# Designing a minibinder for ribosomal silencing factor RsfS

The target is ribosomal silencing factor RsfS from Spirochaeta africana.

Target sequence: MEGEKLMKYDTQKIVTEAAEKIAEQAGKKTVALNVSAISGYTDYLIITTVQSHAQLQGLMNMLDDFLAAHDVQTRNPTKRPKDDQWAYVDCGDFVIHIMRPEARTFYELERLWHEAEVVYSQSADA

Starting binder: NLEKKVEELLEKLKKFYKDYLEFLKKKEELKKEKGEDSEEYKKLVKEMKEKIEEFKEKVKNNYPPPSKDLIYKEGPDSPLFYIIIMVVLN

Backbone model:
């Protein structure tokens, strides 16, 4: 077995768990993408939609606890958004985008990554 | 003042971002129709690279960029700025 530490050996598992918790908490249309083959700055993206400021704050609080439990440190200095339209959490190996519906429709982030493998999709229930 | 300059930058970034999305759409359509080796595809890619370089110079001349090490400390606190720097201009 490689000398790899258990806590860092499966980023996709951490990303999937985060996306599931986001969807359970309040996130809508949550997706996780493997962008490692087409991105130079991160390996995975999580994109989700919130309907209110309270949902945004709840997700951010849950993510603080989740990331701490996985020994993940963020790279961006802003921990709470000043504007609830579009928040992001840069975790290095993955980045989380939390958007209001209007911002999600306008910026079409998934178009930047249309070739990416989908590793989690909340809408799969349909 | 600084707030006004940041707002002006964000509006320029928003317009540039939407133009970049249109380029990506046209690139994929042209790739499917004529392939990556076609002169039309090569011309489109070249034109977009030129527009990216022009935008970099416009931003640099009007809003001197922080170093990469300081982007999170001294840049605008904006997801749009982050995406353009990390995704489009890199």
């Amino acid at each position: 077995m490689e000398g790899e530490k258990l806590m860092k050996y499966d980023t996709q598992k951490i990303v999937t768990e985060a996306a599931e918790k986001i969807a359970e908490q309040a996130g809508k249309k949550t997706v996780a993408l493997n962008v490692s083959a087409i991105s130079g700055y991160t390996d995975y993206l999580i994109i989700t939609t919130v309907q209110s400021h309270a949902q945004l704050q709840g997700l951010m609080n849950m993510l603080d606890d989740f990331l701490a439990a996985h020994d993940v440190q963020t790279r961006n200095p802003t921990k709470r958004p000043k504007d609830d339209q579009w928040a992001y959490v840069d975790c290095g190996d993955f980045v989380i985008h939390i958007m209001r519906p209007e911002a999600r429709t306008f910026y079409e982030l998934e178009r930047l990554w249309h070739e990416a493998e989908v590793v989690y999709s909340q809408s799969a229930d349909a | 003042n600084l707030e006004k300059k940041v707002e002006e930058l964000l509006e320029k970034l928003k317009k540039f971002y939407k133009d970049y999305l249109e380029f990506l759409k046209k690139k994929e359509e042209l790739k499917k129709e004529k392939g990556e080796d076609s002169e039309e595809y090569k011309k489109l890619v070249k034109e977009m690279k030129e527009k990216i370089e022009e935008f970099k110079e416009k931003v640099k001349n009007n809003y001197p960029p922080p170093s990469k090490d300081l982007i999170y400390k001294e840049g605008p606190d904006s997801p749009l700025f982050y995406i353009i720097i990390m995704v489009v201009l890199n």

None of these binders has been made or tested; all structures and binding effects are predictions.

## P76Y + V87L

Q: What do P76Y + V87L do to the starting binder, our first baseline?

A: Predicted affinity falls. Binder position 76, in helix 3, has no lasting target contact as either residue. In helix 4, L87 rests against the target's Y41 and W113, as V87 does. The longer leucine may suit that aromatic site less well, but the contacts show no clear cause. The baseline stays.

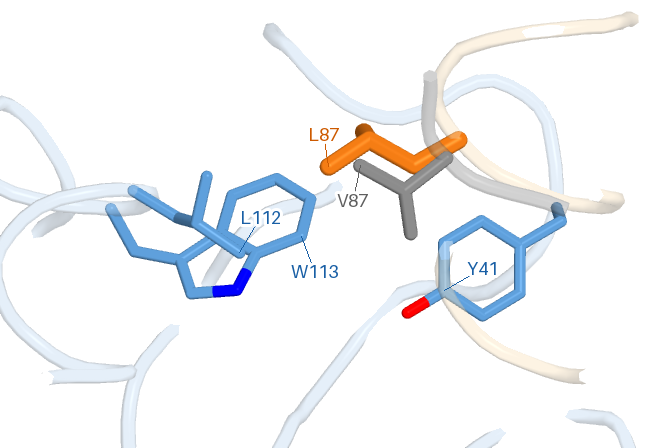
V87L beside target Y41, L112 and W113, with the old side chain gray, the new one orange and target residues blue. Only one of the repeated predictions is pictured each time, with dashes for its possible hydrogen bonds; only those that persist from model to model count as bonds in the text.

## L21I + K73S + P79K

Q: How does the binder fare with L21I + K73S + P79K?

A: It is far less likely to bind, by the model, which cannot place it reliably. In the baseline, L21 of helix 1 lies against target E108 and R111, P79 of helix 4 meets target W86 and Y88, and K73 makes no stable contact. A charged lysine may be a poor substitute for proline against aromatic rings, though any of the swaps could contribute.

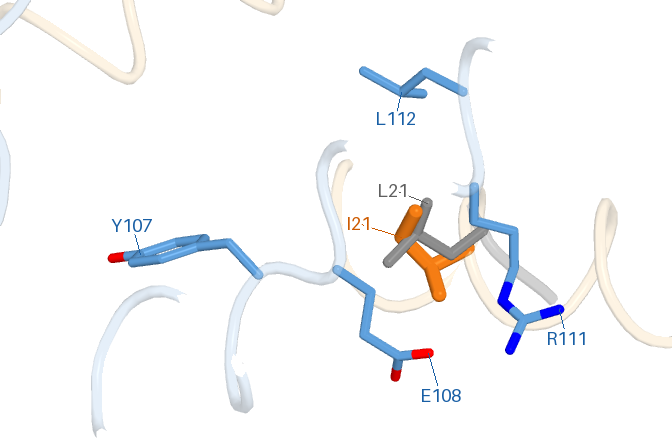
L21I with target Y107, E108, R111 and L112.

## E28H + G75V + P76Y

Q: What follows from E28H + G75V + P76Y?

A: The calculation favors this variant, and it becomes the baseline. Binder E28 hydrogen-bonds to target H114 but also sits near the negative target E115. H28 keeps no steady contact here, so relief of charge repulsion may outweigh the lost bond. Positions 75 and 76 stay off the target. Elsewhere, binder L21 gains a backbone hydrogen bond with target R111, and binder V87 reaches target L112. No single swap can take the credit.

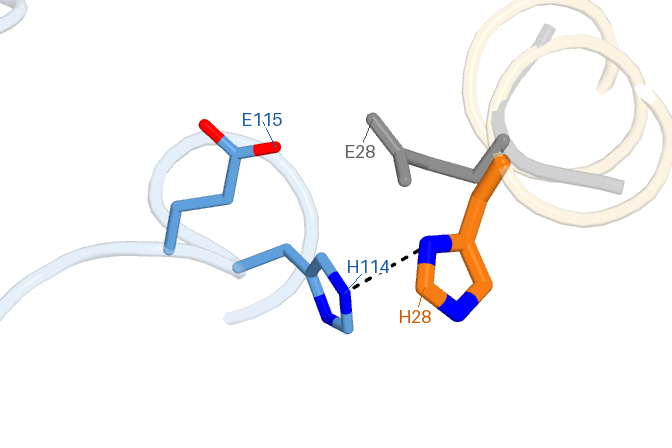
E28H with target H114 and E115.

## K31I + E74L

Q: Does replacing two charges through K31I + E74L matter?

A: Predicted affinity is about unchanged. Binder position 31 has no regular target partner before or after, and L74 gives up only a glancing contact with target K82. The backbone bond between binder L21 and target R111 also disappears, at no evident cost. Neither swap is kept.

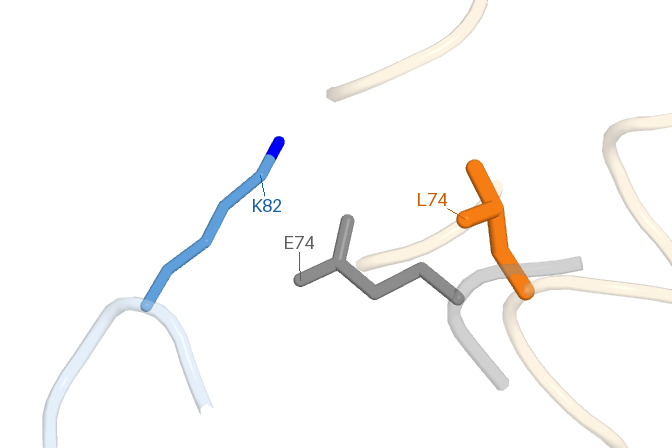
E74L with target K82.

## L21G + H28K + Y82V

Q: What is the effect of L21G + H28K + Y82V?

A: The variant is strongly disfavored by the calculation, and no dependable binding mode emerges. Glycine removes the side chain that covers target R111 and L112, and it tends to weaken helices. Binder Y82 nestles among target Y41, Y88, D90 and V95 and hydrogen-bonds to D90; valine has neither its reach nor its hydroxyl. These losses are likelier causes than the swap at 28, which lacks a steady contact in this baseline.

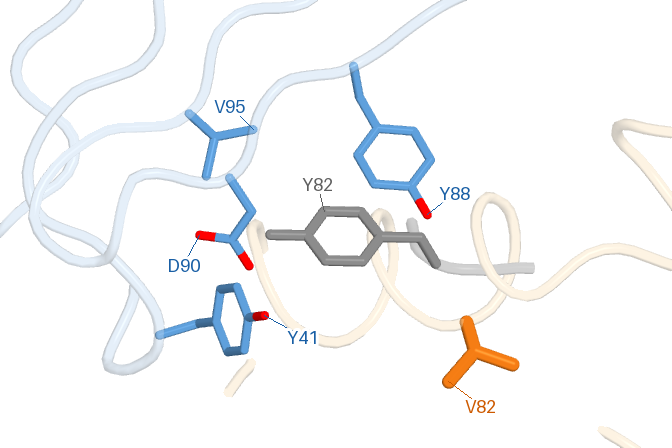
Y82V with target Y41, Y88, D90 and V95.

## E7K + L70E + I85A

Q: Where do E7K + L70E + I85A take the design?

A: It is more likely to bind, by the model, and all three swaps carry forward. These positions, in helix 1, a loop and helix 4, have no persistent target contact before or after. However, binder E22 now forms a salt bridge with target R111. The swaps may subtly adjust how the helices sit, although the contacts do not reveal how.

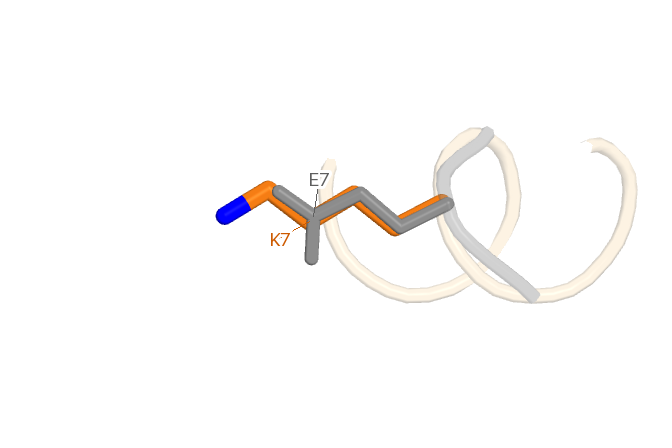
E7K, with no target residue close enough to be drawn.

## K14L + L80A

Q: What happens with K14L + L80A?

A: Predicted affinity falls sharply. In helix 1, L14 settles against target Y107, which K14 only brushes. In helix 4, L80 lies against both target W86 and Y107, whereas A80 merely grazes W86. Binder I83 also trades target H97 for L109. Shrinking residue 80 probably leaves a hydrophobic gap that L14 cannot make up for. The baseline holds.

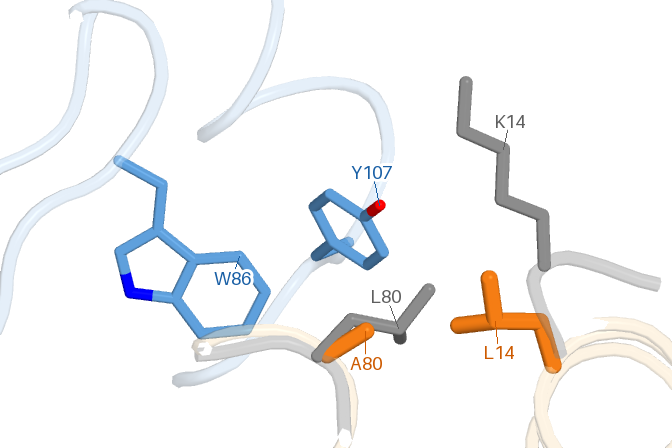
L80A and K14L with target W86 and Y107.

## K12L + F23Y

Q: How do K12L + F23Y, both in helix 1, compare with the baseline?

A: Predicted affinity rises, making this the new baseline. Neither position holds a target contact, with the old side chain or the new. An effect on the binder's own fold is possible, but the interface contacts do not explain the gain.

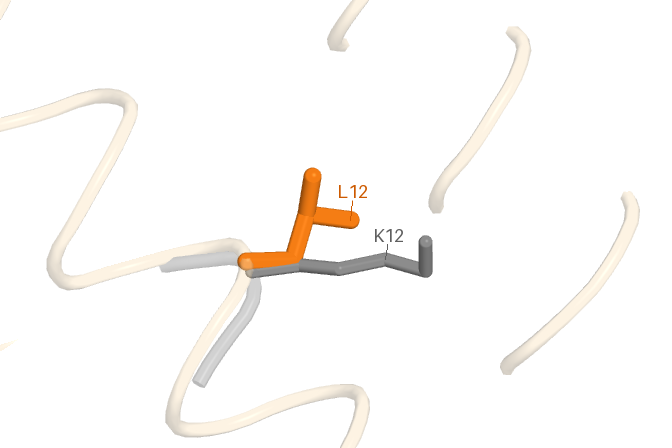
K12L, with no target residue near enough to show.

## I83L + V87I

Q: What comes of I83L + V87I in helix 4?

A: The binder is much less likely to bind, by the model. L83 keeps the contacts of I83 with target W86 and L112. I87, however, only skims target L112, while V87 fits against Y41, L112 and W113. Binder Y17 loses target L112 too. Both swaps preserve hydrophobic character, which suggests that exact shape matters here. Neither is adopted.

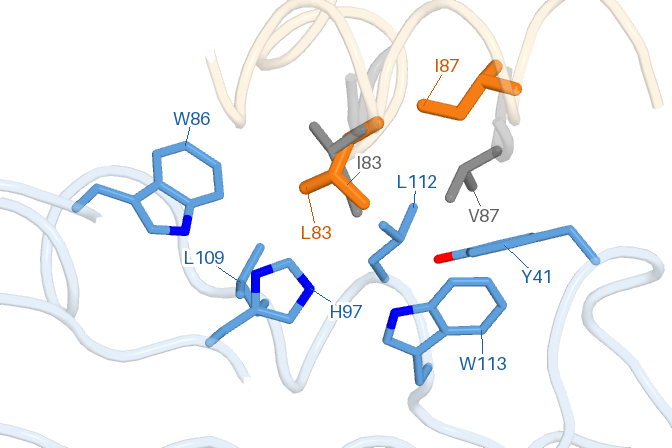
I83L and V87I with target Y41, W86, H97, L109, L112 and W113.

## L21Y + V87I

Q: And if the pair is L21Y + V87I?

A: The calculation heavily disfavors it, and the binder adopts a different pose. Y21 lies against target F106 and Y107, abandoning the R111 and L112 contacts of L21. I87 touches target L112 and W113 but misses Y41. The bulky ring may force the shift, though V87I, shared with the previous variant, could also be responsible.

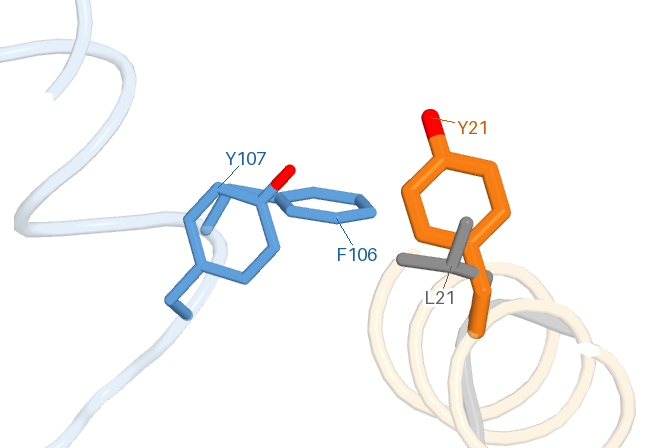
L21Y with target F106 and Y107, the old binder laid onto the new pose.

## Y17F + L24I + D77N

Q: How does the model judge Y17F + L24I + D77N?

A: Predicted affinity drops. Binder F17 keeps target Y107 and L112 and adds L109, but without a hydroxyl it loses the hydrogen bond to the backbone of Y107. I24 leaves target L112 and only brushes R111 and H114, while N77 sheds a faint contact with target Y88. The missing bond and the looser fit at 24 are both plausible costs. The baseline remains.

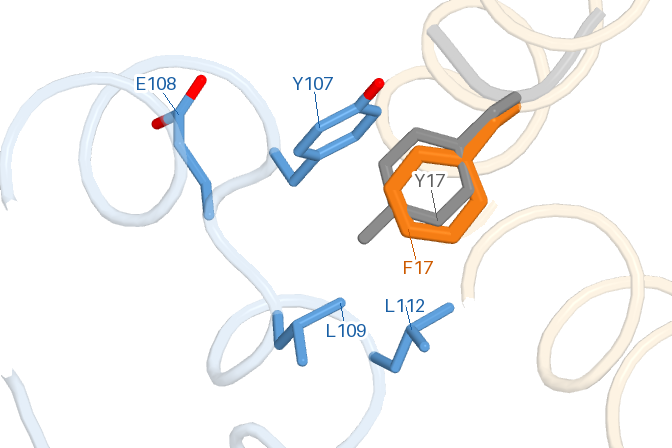
Y17F with target Y107, E108, L109 and L112.

## L21E + P79A + Y82F

Q: What results from L21E + P79A + Y82F?

A: Binding is far less likely, by the model, and the binder's placement becomes uncertain. Glutamate brings a charge to where L21 meets the hydrophobic target L112. Alanine offers target W86 and Y88 less surface than proline, and phenylalanine cannot hydrogen-bond to target D90 as Y82 does. Each could plausibly contribute.

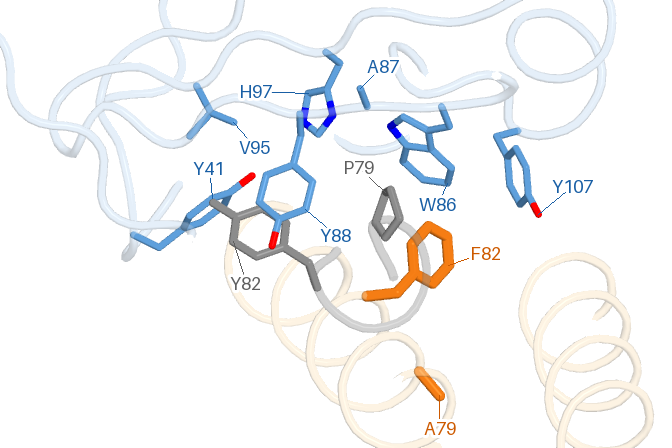
Y82F and P79A with target Y41, W86, A87, Y88, V95, H97 and Y107, the variant laid onto the earlier design's pose.

## H28E + P79A + Y82F

Q: With L21 left alone, what do H28E + P79A + Y82F give?

A: Predicted affinity again falls steeply, with no trustworthy pose. Binder H28, which in this baseline leans on target H114, reverts to glutamate. Since the starting design docks with E28, suspicion falls on the shared P79A + Y82F pair, though the two cannot be separated.

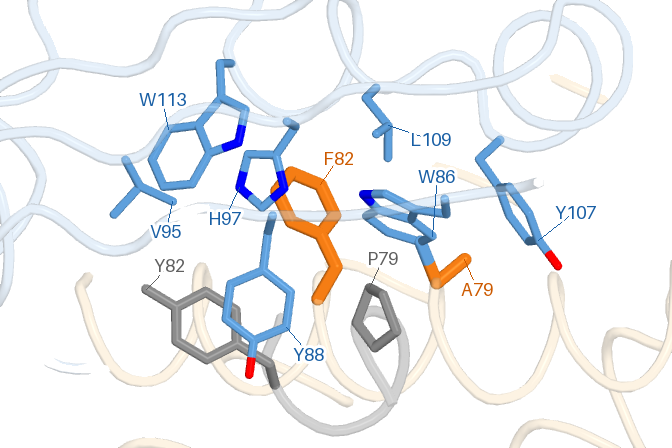
Y82F and P79A with target W86, Y88, V95, H97, Y107, L109 and W113.

## L21I + D77I + L80F

Q: What changes with L21I + D77I + L80F?

A: This variant is strongly disfavored by the calculation, which settles on no clear complex. Isoleucine branches close to the backbone and may not reproduce the fit of L21 against target R111 and L112. Phenylalanine may crowd the space L80 fills beside target W86 and Y107. Binder D77 has only a marginal contact with target Y88 to lose.

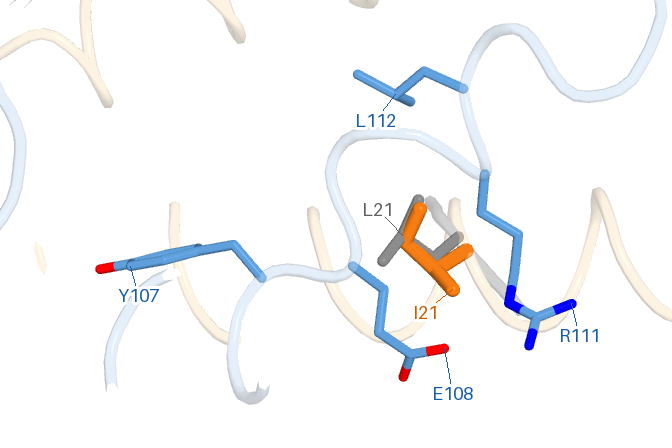
L21I alongside target Y107, E108, R111 and L112.

## Y17K + E74D + P79Q

Q: How does Y17K + E74D + P79Q turn out?

A: The binder is much less likely to bind, by the model, and cannot be positioned with confidence. Lysine removes the ring that lies against target Y107 and L112, along with the hydroxyl that bonds to the backbone of Y107. Glutamine puts a flexible polar chain where P79 meets target W86 and Y88. Binder E74, hardly in contact with target K82, probably matters less.

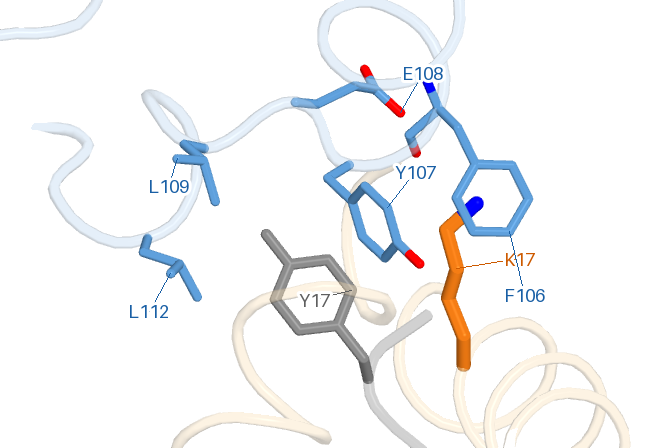
Y17K with target F106, Y107, E108, L109 and L112, the variant laid onto the earlier design's pose.

## K18P + K25R + L80M

Q: What do K18P + K25R + L80M do?

A: Predicted affinity plunges, and no reliable pose is found. Binder K18 rests on target F106, hydrogen-bonds to its backbone and forms a salt bridge with target E108. Proline cannot supply that bond or charge and probably kinks helix 1. The milder swaps may contribute too: K25 only grazes target R111, but L80 fits against target W86 and Y107.

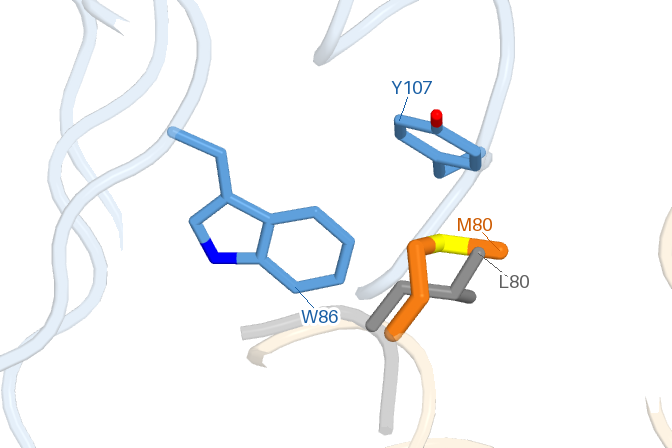
L80M with target W86 and Y107.

## What the predictions favor

The best design carries E7K + K12L + F23Y + E28H + L70E + G75V + P76Y + I85A. The calculation favors it far above the start and models its interface with confidence.

Final binder: NLEKKVKELLELLKKFYKDYLEYLKKKHELKKEKGEDSEEYKKLVKEMKEKIEEFKEKVKNNYPPPSKDEIYKEVYDSPLFYIIAMVVLN

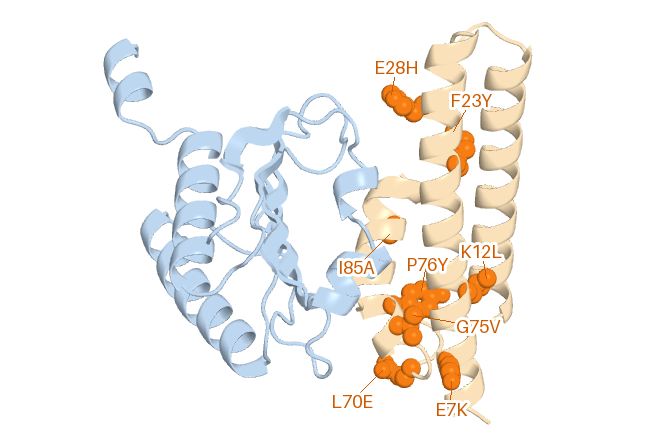
The whole final complex, with the target pale blue, the binder pale orange and side chains that differ from the start as orange spheres.

Binder helices 1 and 4 carry the interface. On helix 1, the predictions favor tyrosine at 17 to bond with the backbone of target Y107, lysine at 18 for target F106 and E108, and leucines at 21 and 24, which join Y20 around target L112. Glutamate at 22 pairs with target R111, and the best design has histidine at 28 against target H114.

On helix 4, they favor compact proline at 79 and leucine at 80 against target W86 and its aromatic neighbors, and tyrosine at 82 with its hydroxyl on target D90. Hydrophobic I83, M86 and V87 complete the fit across target W86, Y41, L112 and W113.

The model argues against shrinking, enlarging or charging these close-fitting side chains, dropping the hydroxyls at 17 and 82, or putting glycine or proline into helix 1. Because swaps always come in groups, each preference is an inference. Still, every predicted gain leaves this core intact and changes only its edge or positions away from the target.